The target is an endonuclease from Sphingopyxis witflariensis.

Target sequence: MREERQPAVYMMSNRKDGVLYVGVTSDLIARAWQHRQKQHGFSARYRCDKLVWFELHGDMHSAITREKQIKAGSRAKKVALIEVENPEWRDLYPELTGG

Starting nanobody, numbered sequentially along the chain: EVQLVESGGGLVQPGGSLRLSCTASGMDFIYYRMGWYRQAPGNQRELAATISLRGITSYADSVKGRFTISRDKNTVYLQMNSLKPEDTAVYYCHLRALDEDGDASDYWGQGTQVTVSS

This is the structural model for those sequences.
Amino acid sequence: MREERQPAVYMMSNRKDGVLYVGVTSDLIARAWQHRQKQHGFSARYRCDKLVWFELHGDMHSAITREKQIKAGSRAKKVALIEVENPEWRDLYPELTGG
Amino acid sequence: EVQLVESGGGLVQPGGSLRLSCTASGMDFIYYRMGWYRQAPGNQRELAATISLRGITSYADSVKGRFTISRDKNTVYLQMNSLKPEDTAVYYCHLRALDEDGDASDYWGQGTQVTVSS
Repeated sequence: MREERQPAVYMMSNRKDGVLYVGVTSDLIARAWQHRQKQHGFSARYRCDKLVWFELHGDMHSAITREKQIKAGSRAKKVALIEVENPEWRDLYPELTGG
Repeated sequence: EVQLVESGGGLVQPGGSLRLSCTASGMDFIYYRMGWYRQAPGNQRELAATISLRGITSYADSVKGRFTISRDKNTVYLQMNSLKPEDTAVYYCHLRALDEDGDASDYWGQGTQVTVSS
């Protein structure tokens, strides 16, 4: 059985063409679960709750390097990465859990 | 160079089915998606369906539940069921790719006619 821990770089947003947050995590499934729990009606003061893009990495060093590269790029470059995979900016959490 | 080869169009009665296919070749992109656009006479070309490398699908509202896009390696298929006269159009295979600088390019097939008529 595969371990659930997965280093990744990811982007969050609040809606199509909305605010973008670029992050890195050592465990994407756990991080995405945390966002879904907040989405279910606990005090949701955090604004970016949709996982709109992600890229899996084999280790944290490569994930952090990629995160820095993406953060340094323009908004247009970030949007292009999202839209080539996810043109409607859907929340991708079900892909992580349902395969 | 990039080549998109389409097939599967034709004439069908209302309520019938057709399956379009498009094979991409001559490309070496890491990030791309493929899909189908359609254009009826006198109208703008519009998206029908897309599928990403990861398998994320997107459909126009007018075709949801009737059309299914799928992918097998570099070939995409559009299964069109319950066809209506309103689906009559030229259907174009489309590929959108990013180069290593993150700039997007679009590639189009030559189009295949789908006609739904009694």

Every structure and every effect on binding described here is a computer prediction, not a measurement.

Problem: Step 1 is Y31R+S58V. The binder's Tyr31, in CDR1, hydrogen-bonds to the target's Glu55 and Arg66 and rests on Leu81. Ser58, in CDR2, hydrogen-bonds to the target's Glu88. How do arginine and valine compare?

Solution: The variant ranks about level, so the starting design stays. Arg31 forms a salt bridge with the target's Glu55 but sits near the like-charged Arg66, and those effects may cancel. Val58 lies against the target's Pro87 and Glu88 without the hydrogen bond.

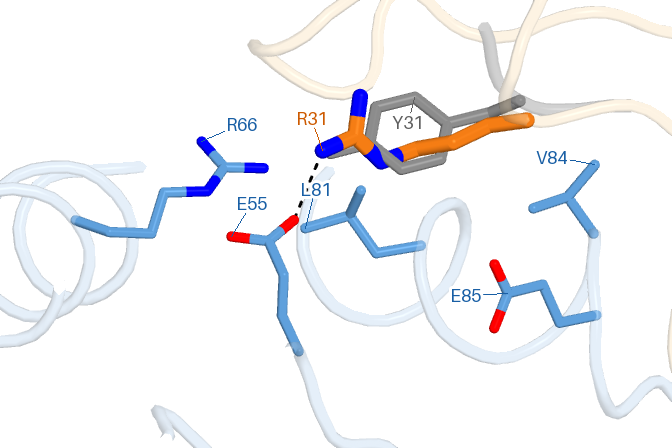
Y31R beside target Glu55, Arg66 and Leu81, with the old side chain gray, the new one orange and target residues blue. Each close-up shows one of several predicted models, with close polar atoms joined by dashes; the description keeps to bonds found in a majority of the models.

Problem: Step 2, L98V+G102N, edits CDR3. The binder's Leu98 packs against the target's helical Ala80, Leu81 and Val84, while Gly102 only grazes Lys77 and Ala80. What happens when one side chain shrinks and the other grows?

Solution: This is a predicted gain, and both edits are carried forward. Val98 keeps leucine's partners. Asn102 hydrogen-bonds to the target's Arg66, replacing the binder's Tyr31 in that role, and packs against Lys77 and Leu81. Its neutral amide plausibly suits these basic neighbors, though this step cannot divide the credit.

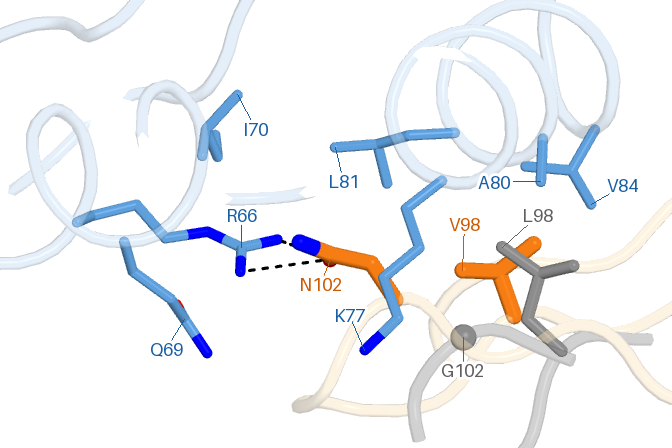
L98V+G102N with target Arg66, Lys77, Ala80, Leu81 and Val84.

Problem: In CDR1, the binder's Arg33 hydrogen-bonds to the backbone of the target's Glu83 and lies against Val84. In CDR2, Ser52 hydrogen-bonds to the target's Glu85 backbone. What does step 3, R33N+S52K, do?

Solution: It ranks far lower, with no reliable binding arrangement predicted. Asparagine may be too short to reach the target's backbone, and lysine may crowd a site that held a small serine. Either could be responsible.

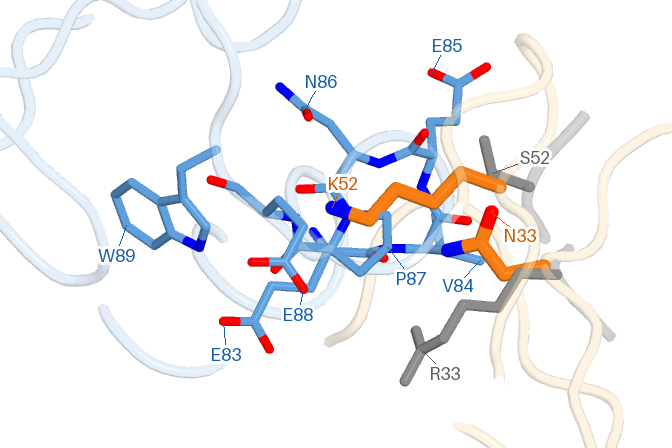
R33N+S52K laid onto the earlier design's pose, near target Glu83, Val84 and Glu85.

Problem: Step 4 is S52A+L53S. The binder's Ser52 packs and hydrogen-bonds at the target's Glu85, while Leu53 has no consistent partner. Does it matter which position carries the hydroxyl?

Solution: The ranking hardly moves, and neither edit is kept. Ala52 still touches the target's Glu85, and Ser53 now hydrogen-bonds to it. The new bond may compensate for the lost one.

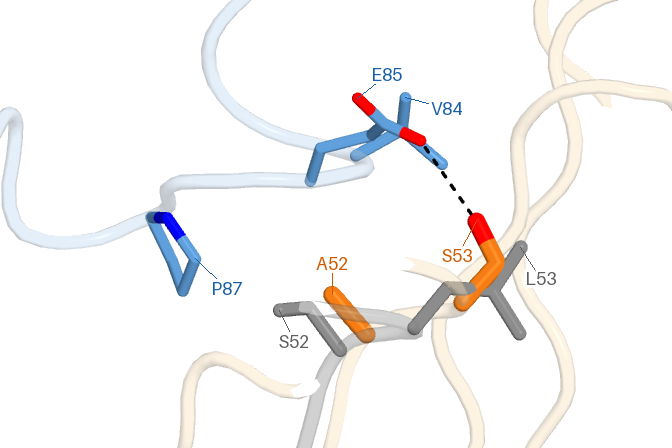
S52A+L53S near target Val84, Glu85 and Pro87.

Problem: Step 5 is R33W alone. How does tryptophan compare with the binder's Arg33, which meets the target's Glu83 backbone and Val84?

Solution: The predicted loss is large, and the binder finds no dependable pose. A rigid ring probably cannot reproduce the way arginine's flexible chain lies along the target while donating a hydrogen bond from its tip.

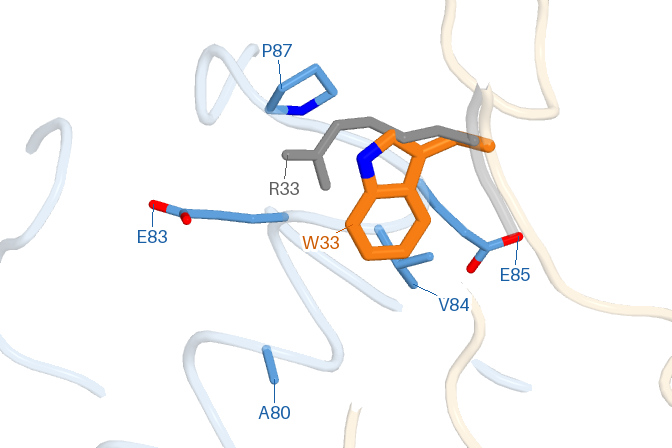
R33W laid onto the earlier design's pose, beside target Glu83, Val84 and Pro87.

Problem: The binder's Arg96, in CDR3, only brushes the target's Val84. What comes of step 6, R96Y?

Solution: The variant ranks higher and becomes the best design so far. Tyr96 packs against the target's Val84, and its ring likely covers this exposed hydrophobic side chain better than a charged arginine does. The gain comes even though the binder's Arg54 loses contact with the target's Leu92 and Glu95.

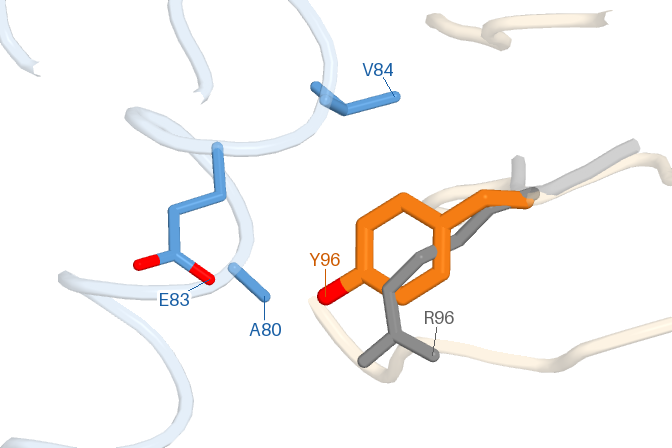
R96Y with target Ala80, Glu83 and Val84.

Problem: Step 7 is A97I+N102E, both in CDR3. The binder's Ala97 hardly reaches the target's Val84, while Asn102 hydrogen-bonds to Arg66 and lies against Lys77 and Leu81. How do added bulk and a negative charge fare?

Solution: They bring a large predicted loss and no trustworthy pose. Glutamate looks like a match for the target's basic residues, but its extra length may not fit, or isoleucine may distort the loop. There are no contacts to settle which.

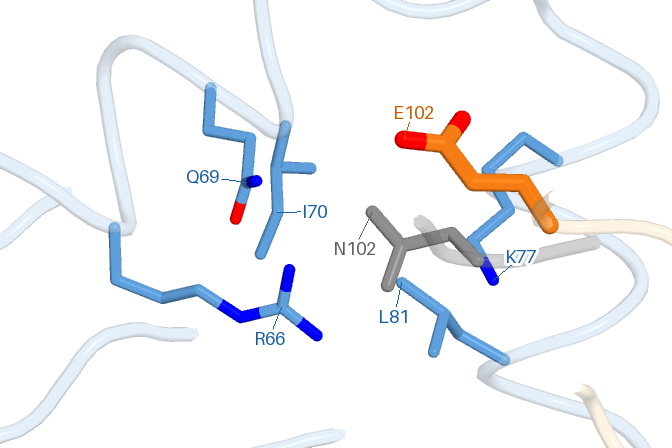
N102E near target Arg66, Lys77 and Leu81.

Problem: The binder's Arg54, in CDR2, rests on the target's Phe54 and forms a salt bridge with Glu85. Val98 sits against the target's Ala80 and Val84. Where does step 8, R54K+V98Y, rank?

Solution: It falls far lower, and its placement on the target is uncertain. Lysine keeps the charge but lacks arginine's flat end for lying on a ring, and tyrosine may be too big for valine's spot. The two effects cannot be separated.

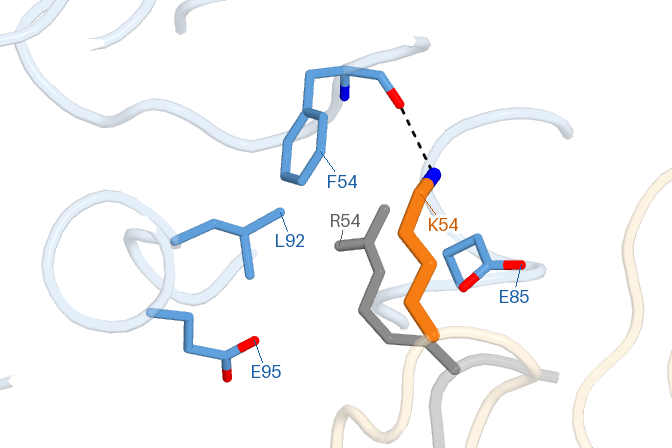
R54K beside target Phe54 and Glu85.

Problem: Step 9, V98L, restores the binder's original leucine where valine touches the target's Ala80 and Val84. What does one extra carbon do?

Solution: The design ranks lower, so Val98 stays. Leu98 additionally reaches the target's Leu81, but the binder's Tyr31 loses its packing on Leu81 and Glu85, and Arg54 loses its salt bridge. The longer side chain seems to gain its contact at other residues' expense. This single edit suggests that valine contributed in step 2.

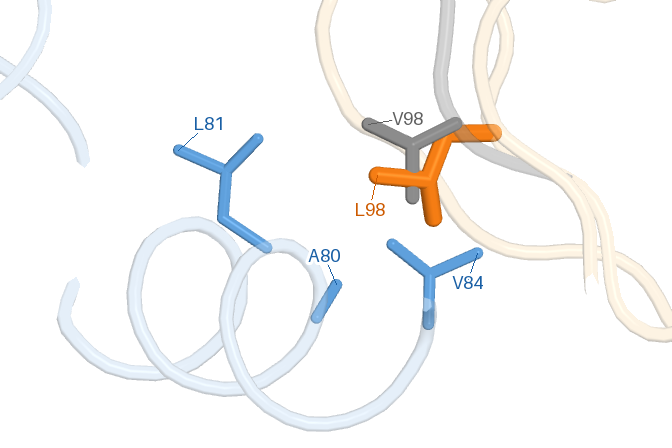
V98L against target Ala80, Leu81 and Val84.

Problem: The binder's Ser58 touches and hydrogen-bonds to Glu88 in a target loop. Does step 10, S58N, make a difference?

Solution: There is essentially no predicted change, and serine stays. Asn58 also hydrogen-bonds to the target's Glu88. With valine tolerated in step 1 too, this position appears undemanding.

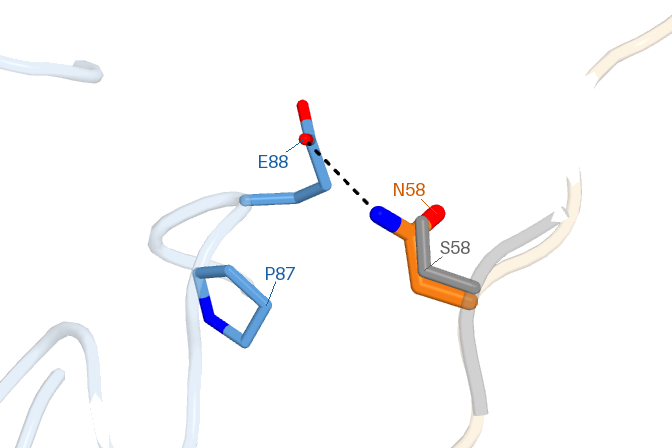
S58N beside target Pro87 and Glu88.

Problem: Step 11 is Y32W+S52T. The binder's Tyr32, in CDR1, skims the target's Val84, and Ser52 packs against Glu85 and hydrogen-bonds to its backbone. What follows from enlarging both?

Solution: A predicted gain makes this the best design so far. Trp32 still makes only glancing contact with the target's Val84. Thr52 gives up the hydrogen bond but packs against the target's Glu85 and Pro87. Its methyl group may suit the proline ring, although tryptophan could be helping in ways the contacts don't show.

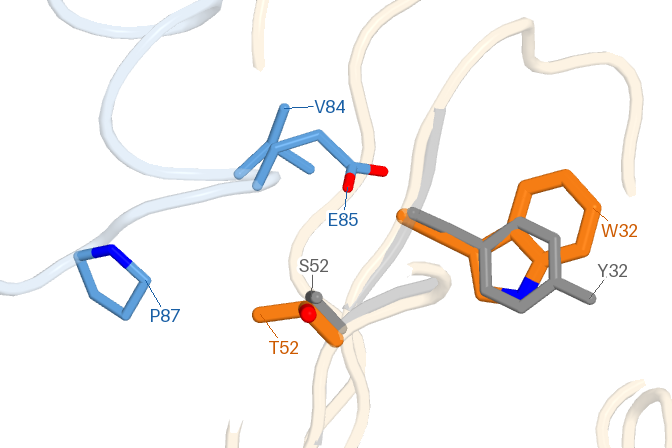
Y32W+S52T with target Val84, Glu85 and Pro87.

Problem: The binder's Tyr96 now lies against the target's Glu83 and Val84, while Ala104, in CDR3, grazes Ala80. How does step 12, Y96R+A104S, turn out?

Solution: It ranks far lower. Arg96 scarcely meets the target's Val84, and Ser104 stays as marginal as alanine. Losing the ring's packing is the likely cause, consistent with step 6, though serine may share the blame.

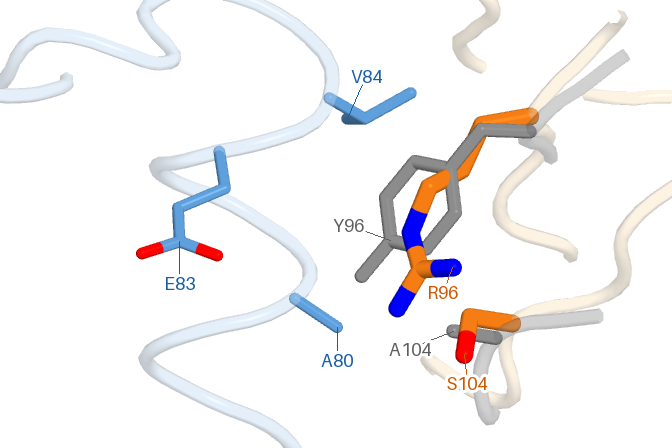
Y96R+A104S near target Ala80, Glu83 and Val84.

Problem: Step 13, T52S+N102G, returns two binder positions to their starting residues. Thr52 touches the target's Glu85 and Pro87, and Asn102 engages Arg66, Lys77 and Leu81. What is the effect?

Solution: The result is a large predicted loss. Ser52 hydrogen-bonds to the target's Glu85 again but misses Pro87, and Gly102 makes only faint contact. The backbones of the binder's Glu100 and Asp101 also lose their hydrogen bonds to the target's Gln69 and Lys77. Asparagine may therefore help position the loop, although neither edit is isolated here.

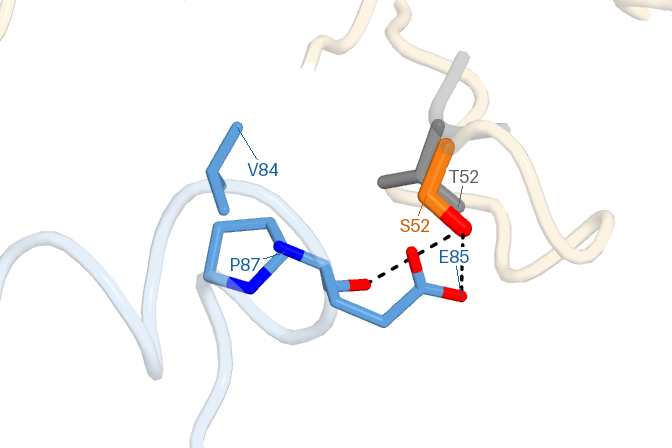
T52S with target Val84, Glu85 and Pro87.

Problem: The binder's Tyr96 and Val98 together cover the target's Ala80, Glu83 and Val84. What happens in step 14, Y96R+V98S?

Solution: The variant ranks far lower and has no convincing pose. Both replacements are more polar, so they probably cover the hydrophobic face of this target helix poorly.

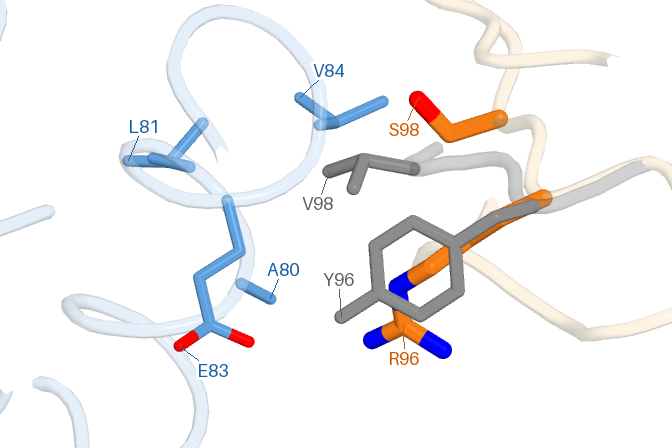
Y96R+V98S laid onto the earlier design's pose, against target Ala80, Leu81, Glu83 and Val84.

Problem: Step 15 is N102G+D103V. The binder's Asn102 bonds to the target's Arg66 and packs against Lys77 and Leu81, while Asp103 forms a salt bridge with Lys77. How does a less polar CDR3 compare?

Solution: Its predicted loss is large. Gly102 and Val103 only brush the target, the salt bridge disappears, and the loop's backbone bonds to the target's Gln69 and Lys77 go, as in step 13. That repeated pattern points toward the missing asparagine, while the lost charge may add to the cost.

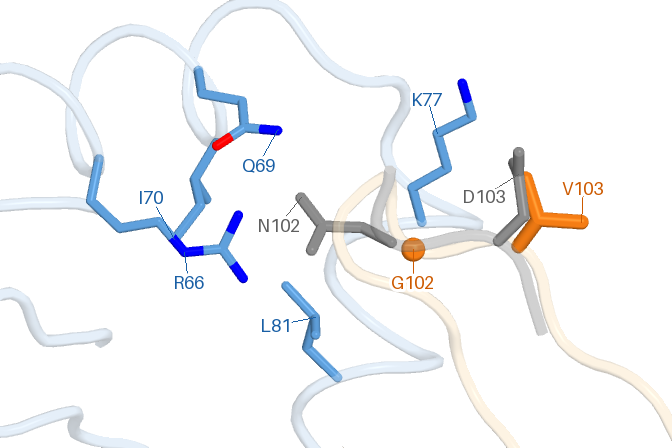
N102G+D103V near target Arg66, Gln69, Lys77 and Leu81.

Problem: The binder's Arg33 bonds to the target's Glu83 backbone and now lies against both Val84 and Pro87. What does step 16, R33Y, do?

Solution: It ranks far lower. The binder adopts a different pose, in which Tyr33 has no lasting target contact. Together with steps 3 and 5, this suggests that arginine's reach and backbone bond help fix the binder's position.

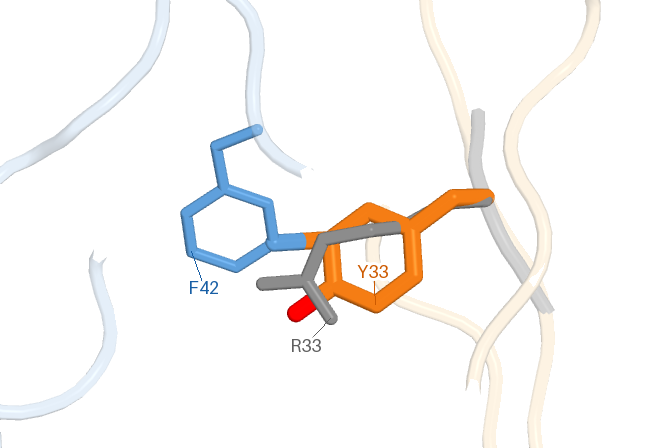
R33Y with the old binder laid onto the new pose, showing target Phe42.

The best design overall comes from step 11 and carries Y32W+S52T+R96Y+L98V+G102N. It ranks far higher than the start, and its interface is predicted with confidence.

Final sequence: EVQLVESGGGLVQPGGSLRLSCTASGMDFIYWRMGWYRQAPGNQRELAATITLRGITSYADSVKGRFTISRDKNTVYLQMNSLKPEDTAVYYCHLYAVDEDNDASDYWGQGTQVTVSS

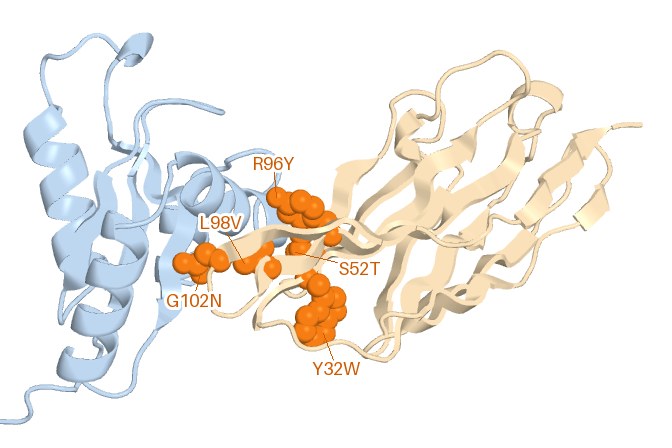
The whole final complex, with the target pale blue, the binder pale orange and side chains that differ from the start as orange spheres.

The predictions favor a binder that covers the target's helical patch of Ala80, Leu81 and Val84 with well-sized side chains: an aromatic tyrosine at binder position 96 and a compact valine at 98. Beside them, they favor Arg33 reaching the target's Glu83 backbone. Position 52 does well with a small residue, best as threonine against the target's Pro87 when paired with Trp32.

Around that center, the favored binder residues are polar. Tyr31 bonds to the target's Glu55, Arg54 pairs with Glu85, Asn102 bonds to Arg66, and Asp103 pairs with Lys77. Binder position 58 is comparatively free.

The clearest things to avoid in the binder, by these predictions, are aromatic rings at 33, arginine at 96 and leucine at 98. Tyrosine or serine at 98 and glycine or glutamate at 102 also look unfavorable, though that evidence comes only from paired edits.